Antibody substitutions against rice early nodulin-like protein 1

The target is the phytocyanin domain of early nodulin-like protein 1 from Oryza sativa subsp. japonica.

Target sequence: YVFYAGGRDGWVVDPAESFNYWAERNRFQVNDTIVFLHDDEVGGSVLQVTEGDFDTCSTGNPVQRLEDVAAGRSVFRFDRSGPFFFISGDEDRCQKGQKLYIIVMA

Starting antibody Fv, numbered sequentially along each chain: VH: QVQLQESGPGLVKPSQTLSLTCSFSGFSLSPDAISMGWIRQPSGKGLEWLAHITRRDRKYYNPSLKSRLTISKDTSKNQVSLKITSVTAADTAVYFCAHENDTNLALDYWGQGTLVTVSS VL: DIQMTQSTSSLSASVGDRVTITCRASQSISGELNWYQQKPGKAVKLLIYYASFLQSGVPSRFSGSGSGTDYTLTISSLQQEDFATYFCQQDFSSSLTFGQGTKLEIK

Computed backbone of the complex, before any changes:
Amino acid sequence: YVFYAGGRDGWVVDPAESFNYWAERNRFQVNDTIVFLHDDEVGGSVLQVTEGDFDTCSTGNPVQRLEDVAAGRSVFRFDRSGPFFFISGDEDRCQKGQKLYIIVMA
Amino acid sequence: QVQLQESGPGLVKPSQTLSLTCSFSGFSLSPDAISMGWIRQPSGKGLEWLAHITRRDRKYYNPSLKSRLTISKDTSKNQVSLKITSVTAADTAVYFCAHENDTNLALDYWGQGTLVTVSS
Amino acid sequence: DIQMTQSTSSLSASVGDRVTITCRASQSISGELNWYQQKPGKAVKLLIYYASFLQSGVPSRFSGSGSGTDYTLTISSLQQEDFATYFCQQDFSSSLTFGQGTKLEIK
């Protein structure tokens, strides 16, 4: 399956539906893909982080920065089951809700 | 069960404003979480996307028609509306509303369409 | 605007045939392409999203493939109910565009 985080509105600060609620109403499995639609401005980037850095919105030491496959689009394929943590590259935007926690099923 | 129903005037005179309404029901999400698009098809021709309104009320328009189009959502009535100003015979078409899936963004449910004829 | 071209406007085939319908984008769309089926008197039906993912309830004889600018819809064994017009649509741009359509006719 392919999932656009936040739908057409994309990876935004203060979404109409919290990203965690969006994640809870979907079921993610290994080999599913998540797409982040983000603007090209500062703080639009997507970082994969540890749980600790997710909780604190710490951007300095990410697991990886997701590269754009095209302008304003970051794509991630789940290659294993378990938890995944995504935050904004901007700490203030992360603290305002631009963060997403996903549990992938085997 | 999801239902989409277009309604429109059937016949409109040139230079007037065409007003269309899409009534929707049967979605599990609240009415304000619903995203809709408008697409038209002239007789014997292909599909042309007109406009889209997102769950955050963001509005997107076909650039070639943007100055004539207005899309809006009335969640209290479960309706999405489209207005097209200054119509000509080129606006004669079947008009569809379609729901945008909130995870894959594809148009997963379409209405049956309503024919609008622009004629004097 | 991203132009979507279906070079074949009409295609004749028989029940049981393998049918391939092509769609080309004027620029790379990174797999953000959907396929729809239109029959007279019926609501338009989503078949394939994101180039290759089958919509729920769509028969497995339908498949999609492609990347970059070139995409295909394949029907592995054509059924009587598959005679329809097929449209591709790109979702890469906020300005959505459709191909012209390919009408699949009975031979």

All structures here are predicted, and every verdict on binding is computed from them rather than measured.

1. In the starting design, the first reference, heavy Leu29 grazes target Arg25, heavy Thr103 lies against target Phe3, and light Tyr50 covers target Val2, Tyr4 and Val35. What happens to binding when the binder carries heavy Leu29→Tyr/heavy Thr103→Phe/light Tyr50→Met? Binding probably deteriorates. Heavy Phe103 adds contacts with target Trp22, Arg25 and Asn26, but light Met50 misses target Val35, and light Asp91 loses its salt bridge to target Arg8. The light-chain losses may outweigh the extra packing.

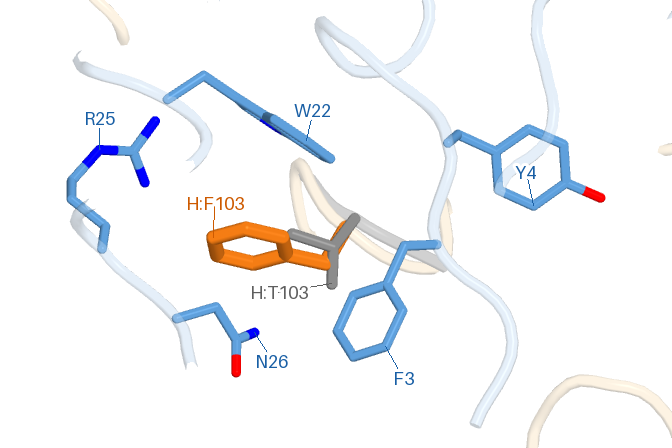
Heavy Thr103→Phe is shown with the old side chain in gray, the new one in orange, and target Phe3, Tyr4, Trp22, Arg25 and Asn26 in blue. Only one of the repeated predictions is pictured each time, with dashes for its possible hydrogen bonds; a bond that most other predictions lack is treated as absent in the text.

2. In CDR-H3, heavy Glu100 and Asp102 form salt bridges with target Arg8 and Arg25, respectively. Does heavy Glu100→Trp/heavy Asp102→Ala confer improved recognition of the target? No, predicted recognition worsens sharply. The mutant cannot be placed reliably on the target, so its contacts are unknown. Depriving both arginines of an acidic partner is a plausible cause, though the bulky tryptophan could contribute.

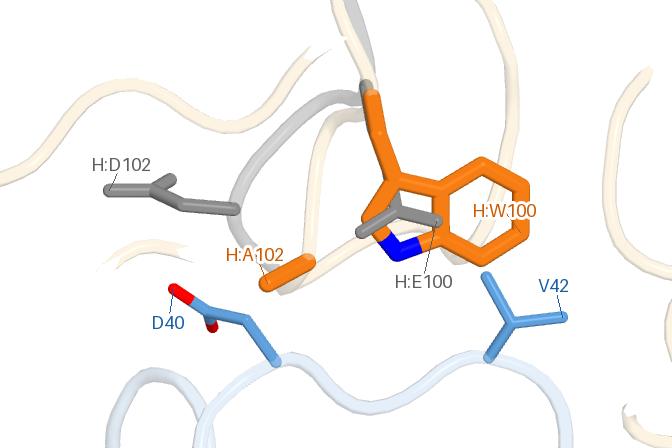
Heavy Glu100→Trp/heavy Asp102→Ala is shown near target Asp40 and Val42, with the reference laid onto the mutant's pose.

3. Heavy Leu29 in CDR-H1 only brushes target Arg25, whereas light Tyr50 in CDR-L2 rests on target Val2, Tyr4 and Val35. Does heavy Leu29→Gln/light Tyr50→Ala make the binder bind better? No, it is predicted to bind far worse. Heavy Gln29 remains peripheral, light Ala50 reaches only target Val2, and light Glu32 loses its hydrogen bond to target Tyr4. A methyl group probably cannot cover this hydrophobic patch as a ring does.

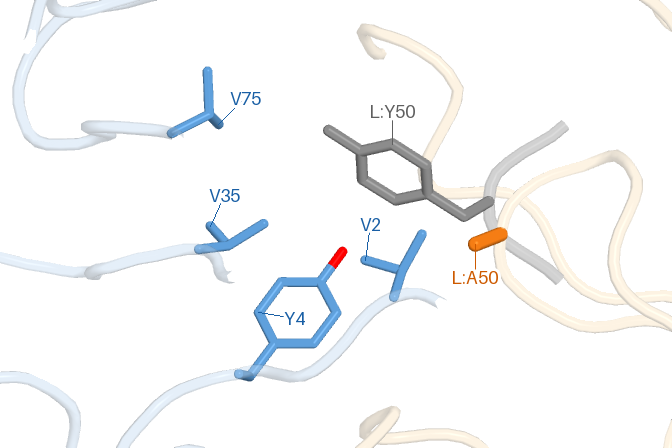
Light Tyr50→Ala is shown with target Val2, Tyr4, Val35 and Val75.

4. Heavy Arg55 in CDR-H2 pairs with target Glu17 but sits near the like-charged target Arg25, the partner of heavy Asp102. What happens to binding with heavy Arg55→Pro/heavy Asp102→Ser? It probably stays level. Heavy Pro55 makes little contact, heavy Ser102 hydrogen-bonds to target Arg25, and heavy Arg58 gains a salt bridge to target Asp39. New bonds and reduced repulsion may offset the lost charge pairs.

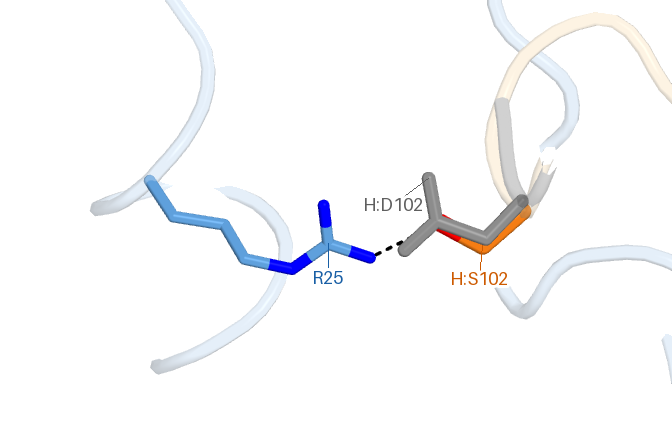
Heavy Asp102→Ser is shown beside target Arg25.

5. Heavy Leu105 nestles against target Tyr4, Gly7 and Arg8, light Glu32 bonds to target Tyr4 and Arg73, and light Asp91 pairs with target Arg8. Does heavy Leu105→Ala/light Glu32→Phe/light Asp91→Trp improve recognition? No, recognition is expected to worsen. Heavy Ala105 retains only target Tyr4. Both new rings find packing, but the salt bridges of the replaced acids vanish, as does that of heavy Glu100. Packing seems a poor exchange for charge pairing around these arginines.

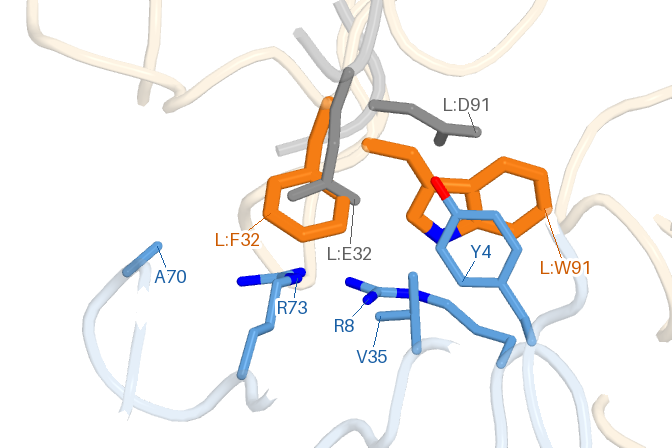
Light Glu32→Phe/light Asp91→Trp is shown with target Tyr4, Arg8, Val35, Ala70 and Arg73.

6. Heavy Glu100 lies along target Arg8 and pairs with its charge, while light Phe53 covers target Tyr1 and Val2. Does heavy Glu100→Asp/light Phe53→His make the binder bind better? No, predicted binding stays about the same. The shorter acid keeps the salt bridge, light His53 still meets target Val2, and heavy His52 now engages target Arg8. Both substitutions appear to preserve enough of the original chemistry.

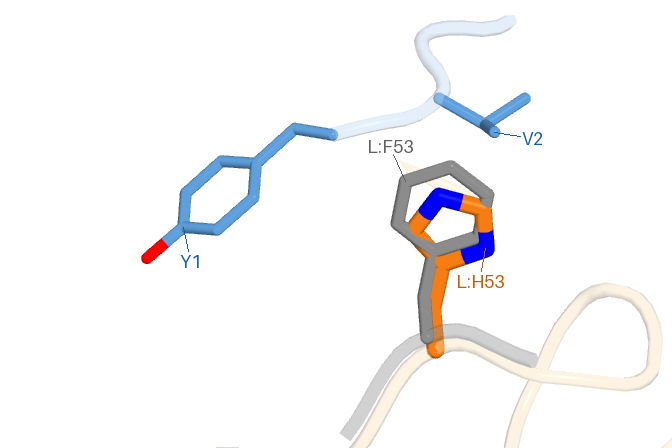
Light Phe53→His is shown beside target Tyr1 and Val2.

7. Heavy Leu29 skims target Arg25, and light Ser94 in CDR-L3 has no lasting contact. What happens to binding when the binder carries heavy Leu29→Phe/light Ser94→Asn? Binding probably stays level. Heavy Phe29 finds no steady partner, while light Asn94 hydrogen-bonds to target Arg8. That bond may add little because two acids already hold this arginine.

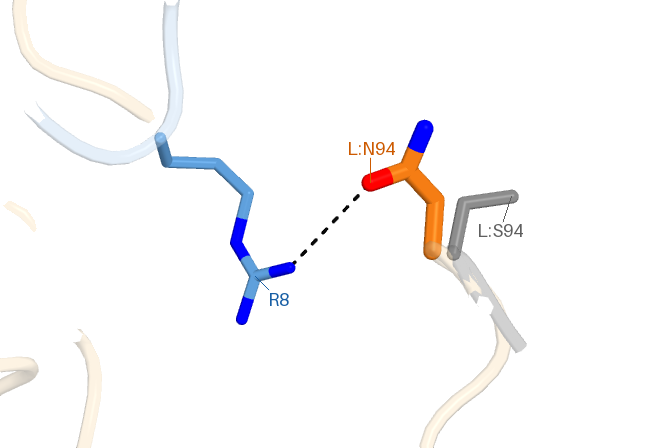
Light Ser94→Asn is shown beside target Arg8.

8. Heavy Thr103 touches target Phe3 and bonds to the backbone of target Tyr4, heavy Asn104 grazes target Val2 and Tyr4, and heavy Leu105 fits against target Tyr4, Gly7 and Arg8. Does heavy Thr103→Phe/heavy Asn104→Ile/heavy Leu105→Tyr confer improved recognition? No, modelled recognition is much worse. No trustworthy arrangement of the complex emerges, so contacts cannot explain the result. Two new rings may overcrowd this closely fitted stretch of CDR-H3.

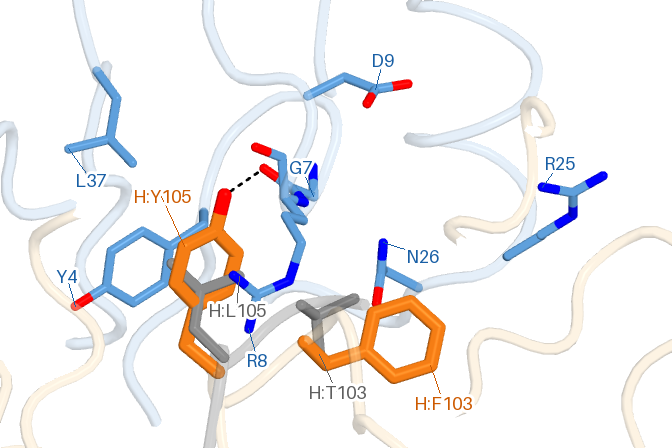
Heavy Thr103→Phe/heavy Leu105→Tyr is shown with target residues including Tyr4, Gly7, Arg8, Arg25 and Asn26.

9. Heavy Leu29 brushes target Arg25, heavy Asn104 brushes target Val2 and Tyr4, and light Phe53 rests on target Tyr1 and Val2. Does heavy Leu29→Phe/heavy Asn104→His/light Phe53→Asn make the binder bind better? No, computed binding hardly changes. Heavy Phe29 has no stable contact, and heavy His104 and light Asn53 only skim the target. The ring at light 53 appears dispensable.

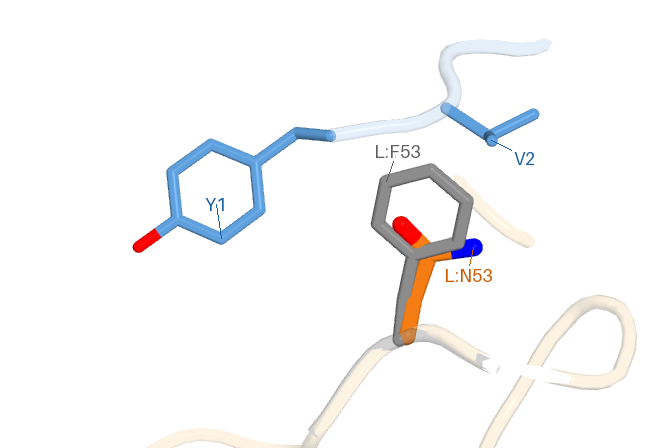
Light Phe53→Asn is shown with target Tyr1 and Val2.

10. Heavy Arg55 sits near both target Glu17 and Arg25, while heavy Thr103 meets target Phe3 and the backbone of target Tyr4. What happens to binding with heavy Arg55→Pro/heavy Thr103→Ser? Binding probably improves, and this mutant becomes the reference. Heavy Pro55 merely grazes target Asp9 and Ala16. Heavy Ser103 keeps the backbone bond and adds a hydrogen bond to target Asn26, while the backbone of heavy Asp102 bonds to target Gly7 and Trp22. Dropping threonine's methyl may let CDR-H3 settle closer, although removing the arginine could also help.

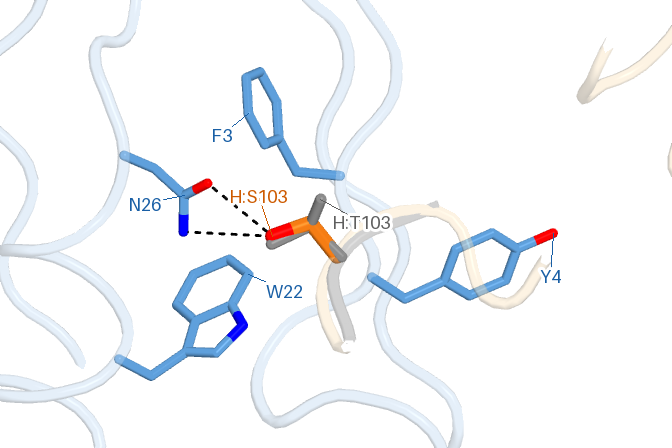
Heavy Thr103→Ser is shown with target Phe3, Tyr4, Trp22 and Asn26.

11. Heavy Asn104 lies at the edge of target Val2 and Tyr4, and light Asp91 in CDR-L3 forms a salt bridge with target Arg8. Does heavy Asn104→Ile/light Asp91→Tyr improve recognition? Yes, predicted recognition improves slightly, and both substitutions join the reference. Heavy Ile104 still makes scant contact. Light Tyr91 gives up the salt bridge to pack against and hydrogen-bond to target Tyr4, which light Tyr50 no longer covers. This exchange may explain why the gain is small.

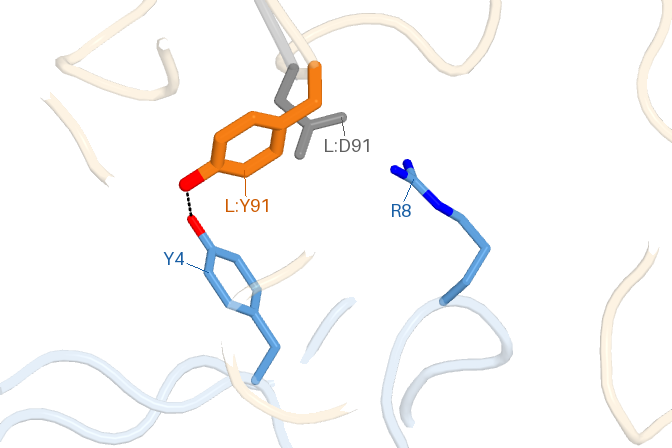
Light Asp91→Tyr is shown with target Tyr4 and Arg8.

12. Heavy Ile104 grazes target Val2 and Tyr4, heavy Ala106 has no regular partner, and light Phe53 covers target Tyr1 and Val2. Does heavy Ile104→Phe/heavy Ala106→Ser/light Phe53→Asn make the binder bind better? Yes, predicted binding goes up, and this mutant becomes the reference. Heavy Phe104 presses against target Val2 and Phe3, heavy Ser106 stays out of contact, and light Asn53 retains target Tyr1. Burial of the new ring against a hydrophobic strand is the likeliest reason, though its effect is not isolated.

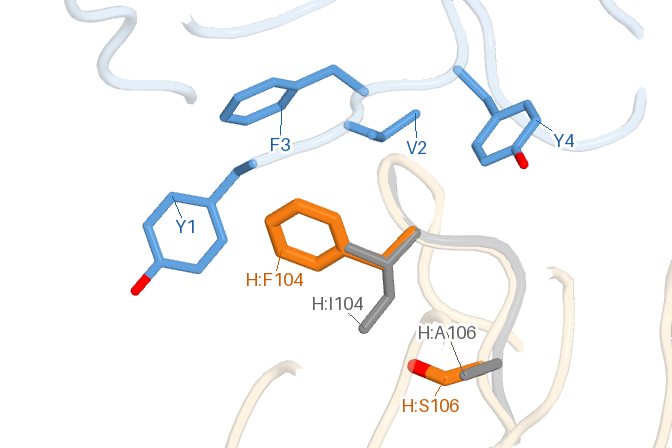
Heavy Ile104→Phe/heavy Ala106→Ser is shown with target Tyr1, Val2, Phe3 and Tyr4.

13. Heavy Phe104 now covers target Val2 and Phe3, and light Tyr91 holds target Tyr4. What happens to binding when the binder carries heavy Phe104→His/light Tyr91→Asp? Binding probably deteriorates. Both new residues make only glancing contacts, and light Asp91 does not recover its salt bridge to target Arg8. The smaller, more polar side chains presumably leave the target's first strand less well covered.

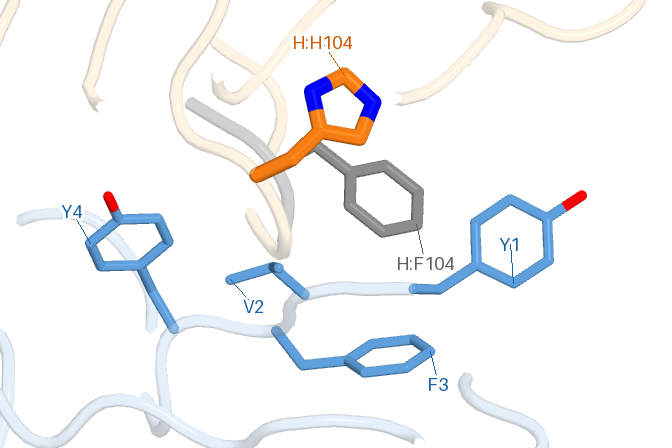
Heavy Phe104→His is shown with target Tyr1, Val2, Phe3 and Tyr4.

14. Heavy Asp32 in CDR-H1 just reaches target Ala16, while light Tyr91 both packs against and hydrogen-bonds to target Tyr4. Does heavy Asp32→Met/light Tyr91→Glu confer improved recognition? No, predicted recognition is essentially unaffected. Heavy Met32 stays marginal, and light Glu91 only brushes target Tyr4 and Arg8. A new hydrogen bond from heavy Tyr60 to target Asp39 may compensate, but the contacts do not clearly explain why the ring can be spared.

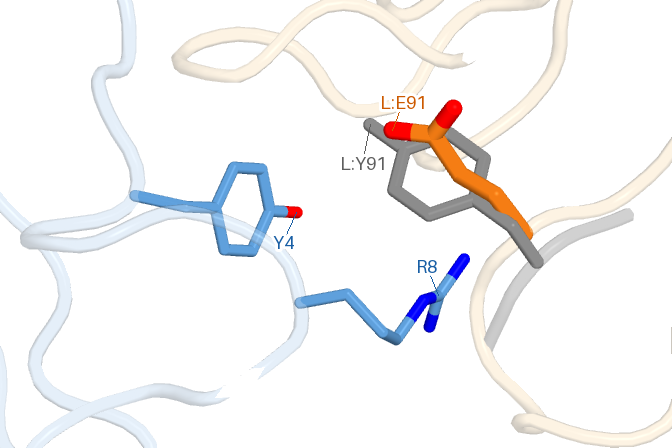
Light Tyr91→Glu is shown with target Tyr4 and Arg8.

15. Heavy Pro55 skims target Asp9 and Ala16, and heavy Phe104 rests on target Val2 and Phe3. Does heavy Pro55→Leu/heavy Phe104→Asn make the binder bind better? No, it is expected to bind worse. Neither newcomer makes firm contact, heavy Arg56 rearranges its bonds, and heavy Arg58 loses its salt bridge to target Asp39. Both the missing ring and the altered CDR-H2 contacts could be responsible.

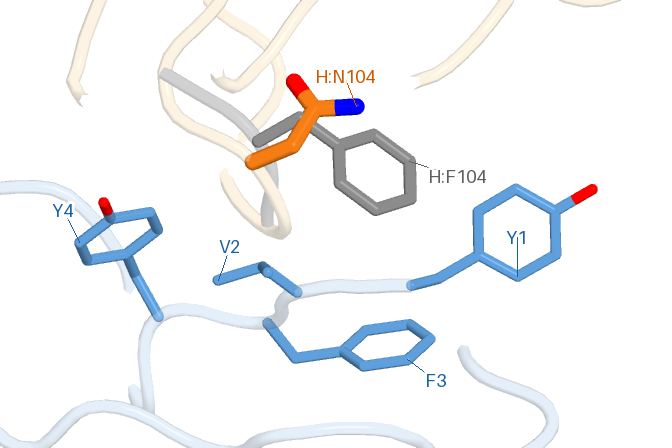
Heavy Phe104→Asn is shown with target Tyr1, Val2, Phe3 and Tyr4.

16. Light Asn53 leans on target Tyr1, and light Tyr91 engages target Tyr4. What happens to binding with light Asn53→Val/light Tyr91→Asp? It probably deteriorates. Light Val53 keeps the same contact, while light Asp91 trades target Tyr4 for a salt bridge to target Arg8, making it the likelier cause. Since glutamate is tolerated here in mutant 14, aspartate's short reach may matter more than its charge.

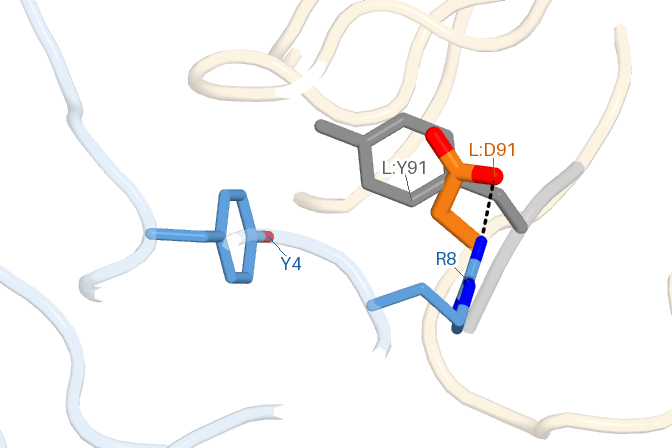
Light Tyr91→Asp is shown with target Tyr4 and Arg8.

17. Heavy Pro55 grazes target Asp9 and Ala16, heavy Phe104 covers target Val2 and Phe3, and light Asn53 touches target Tyr1. Does heavy Pro55→Gly/heavy Phe104→His/light Asn53→Asp improve recognition? No, modelled recognition worsens slightly. The backbone of heavy Gly55 bonds to target Asp9. Heavy His104 retains target Phe3 and, like light Asp53, hydrogen-bonds to the backbone of target Val2. These polar contacts may partly repay the loss of hydrophobic packing.

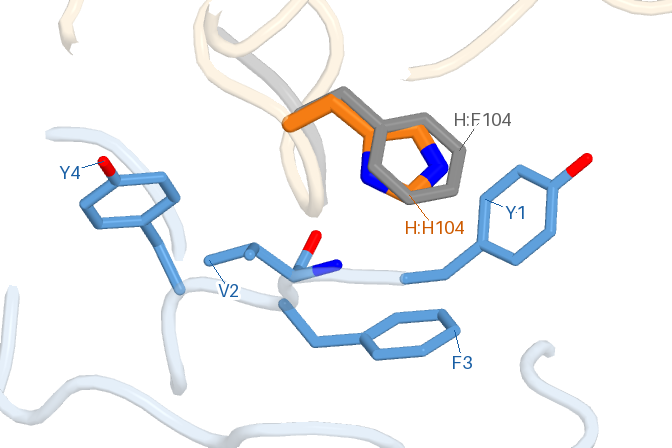
Heavy Phe104→His is shown alongside target Tyr1, Val2, Phe3 and Tyr4.

18. Heavy Arg58 pairs with target Asp39, and heavy Ser103 hydrogen-bonds to target Tyr4, Trp22 and Asn26. Does heavy Arg58→Lys/heavy Ser103→Thr make the binder bind better? No, it is predicted to bind worse. Heavy Lys58 loses the salt bridge, whereas heavy Thr103 keeps the hydrogen bonds and adds packing against target Phe3, Trp22 and Asn26. Lysine may lack arginine's reach, or the extra methyl may crowd a snug site; this mutant cannot separate the two.

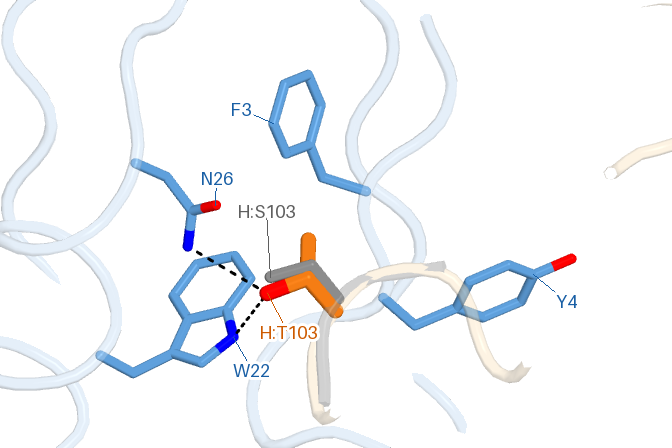
Heavy Ser103→Thr is shown with target Phe3, Tyr4, Trp22 and Asn26.

The best design overall is mutant 12, which has a confidently modelled interface and is predicted to bind far better than the start. It carries heavy Arg55→Pro/heavy Thr103→Ser/heavy Asn104→Phe/heavy Ala106→Ser and light Phe53→Asn/light Asp91→Tyr.

Its sequence: VH: QVQLQESGPGLVKPSQTLSLTCSFSGFSLSPDAISMGWIRQPSGKGLEWLAHITPRDRKYYNPSLKSRLTISKDTSKNQVSLKITSVTAADTAVYFCAHENDSFLSLDYWGQGTLVTVSS VL: DIQMTQSTSSLSASVGDRVTITCRASQSISGELNWYQQKPGKAVKLLIYYASNLQSGVPSRFSGSGSGTDYTLTISSLQQEDFATYFCQQYFSSSLTFGQGTKLEIK

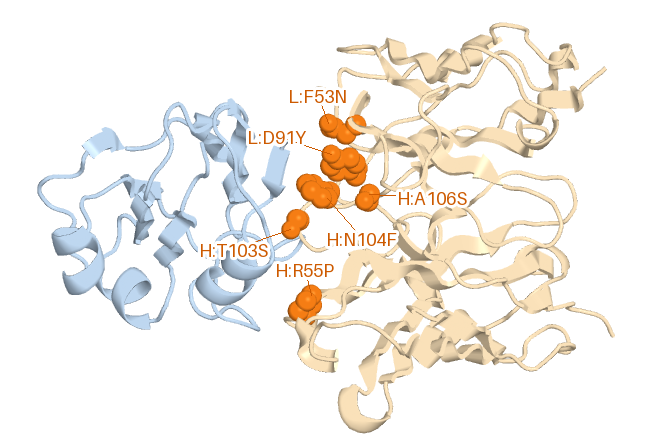
The whole final complex is shown with the target in pale blue, the binder in pale orange, and side chains that differ from the start as orange spheres.

The predictions favor a binder that covers the target's first strand with aromatic and hydrophobic side chains: phenylalanine at heavy 104, leucine at heavy 105, and tyrosine at light 50 and light 91, although glutamate is tolerated at the last of these. Around that patch, they favor acids at heavy 100, heavy 102 and light 32 to meet target Arg8, Arg25 and Arg73, and arginine at heavy 58 to meet target Asp39. A small hydrogen-bonding serine at heavy 103, combined with proline at heavy 55, suits the approach of CDR-H3 to target Trp22 and Asn26. Heavy 29 and light 53 appear more permissive.

The predictions disfavor designs that remove both acids at heavy 100 and 102, put a bulky ring at heavy 103, shrink light 50, replace heavy Phe104 with a polar residue, or return light 91 to aspartate. Because every mutant combines substitutions, each of these preferences remains an inference.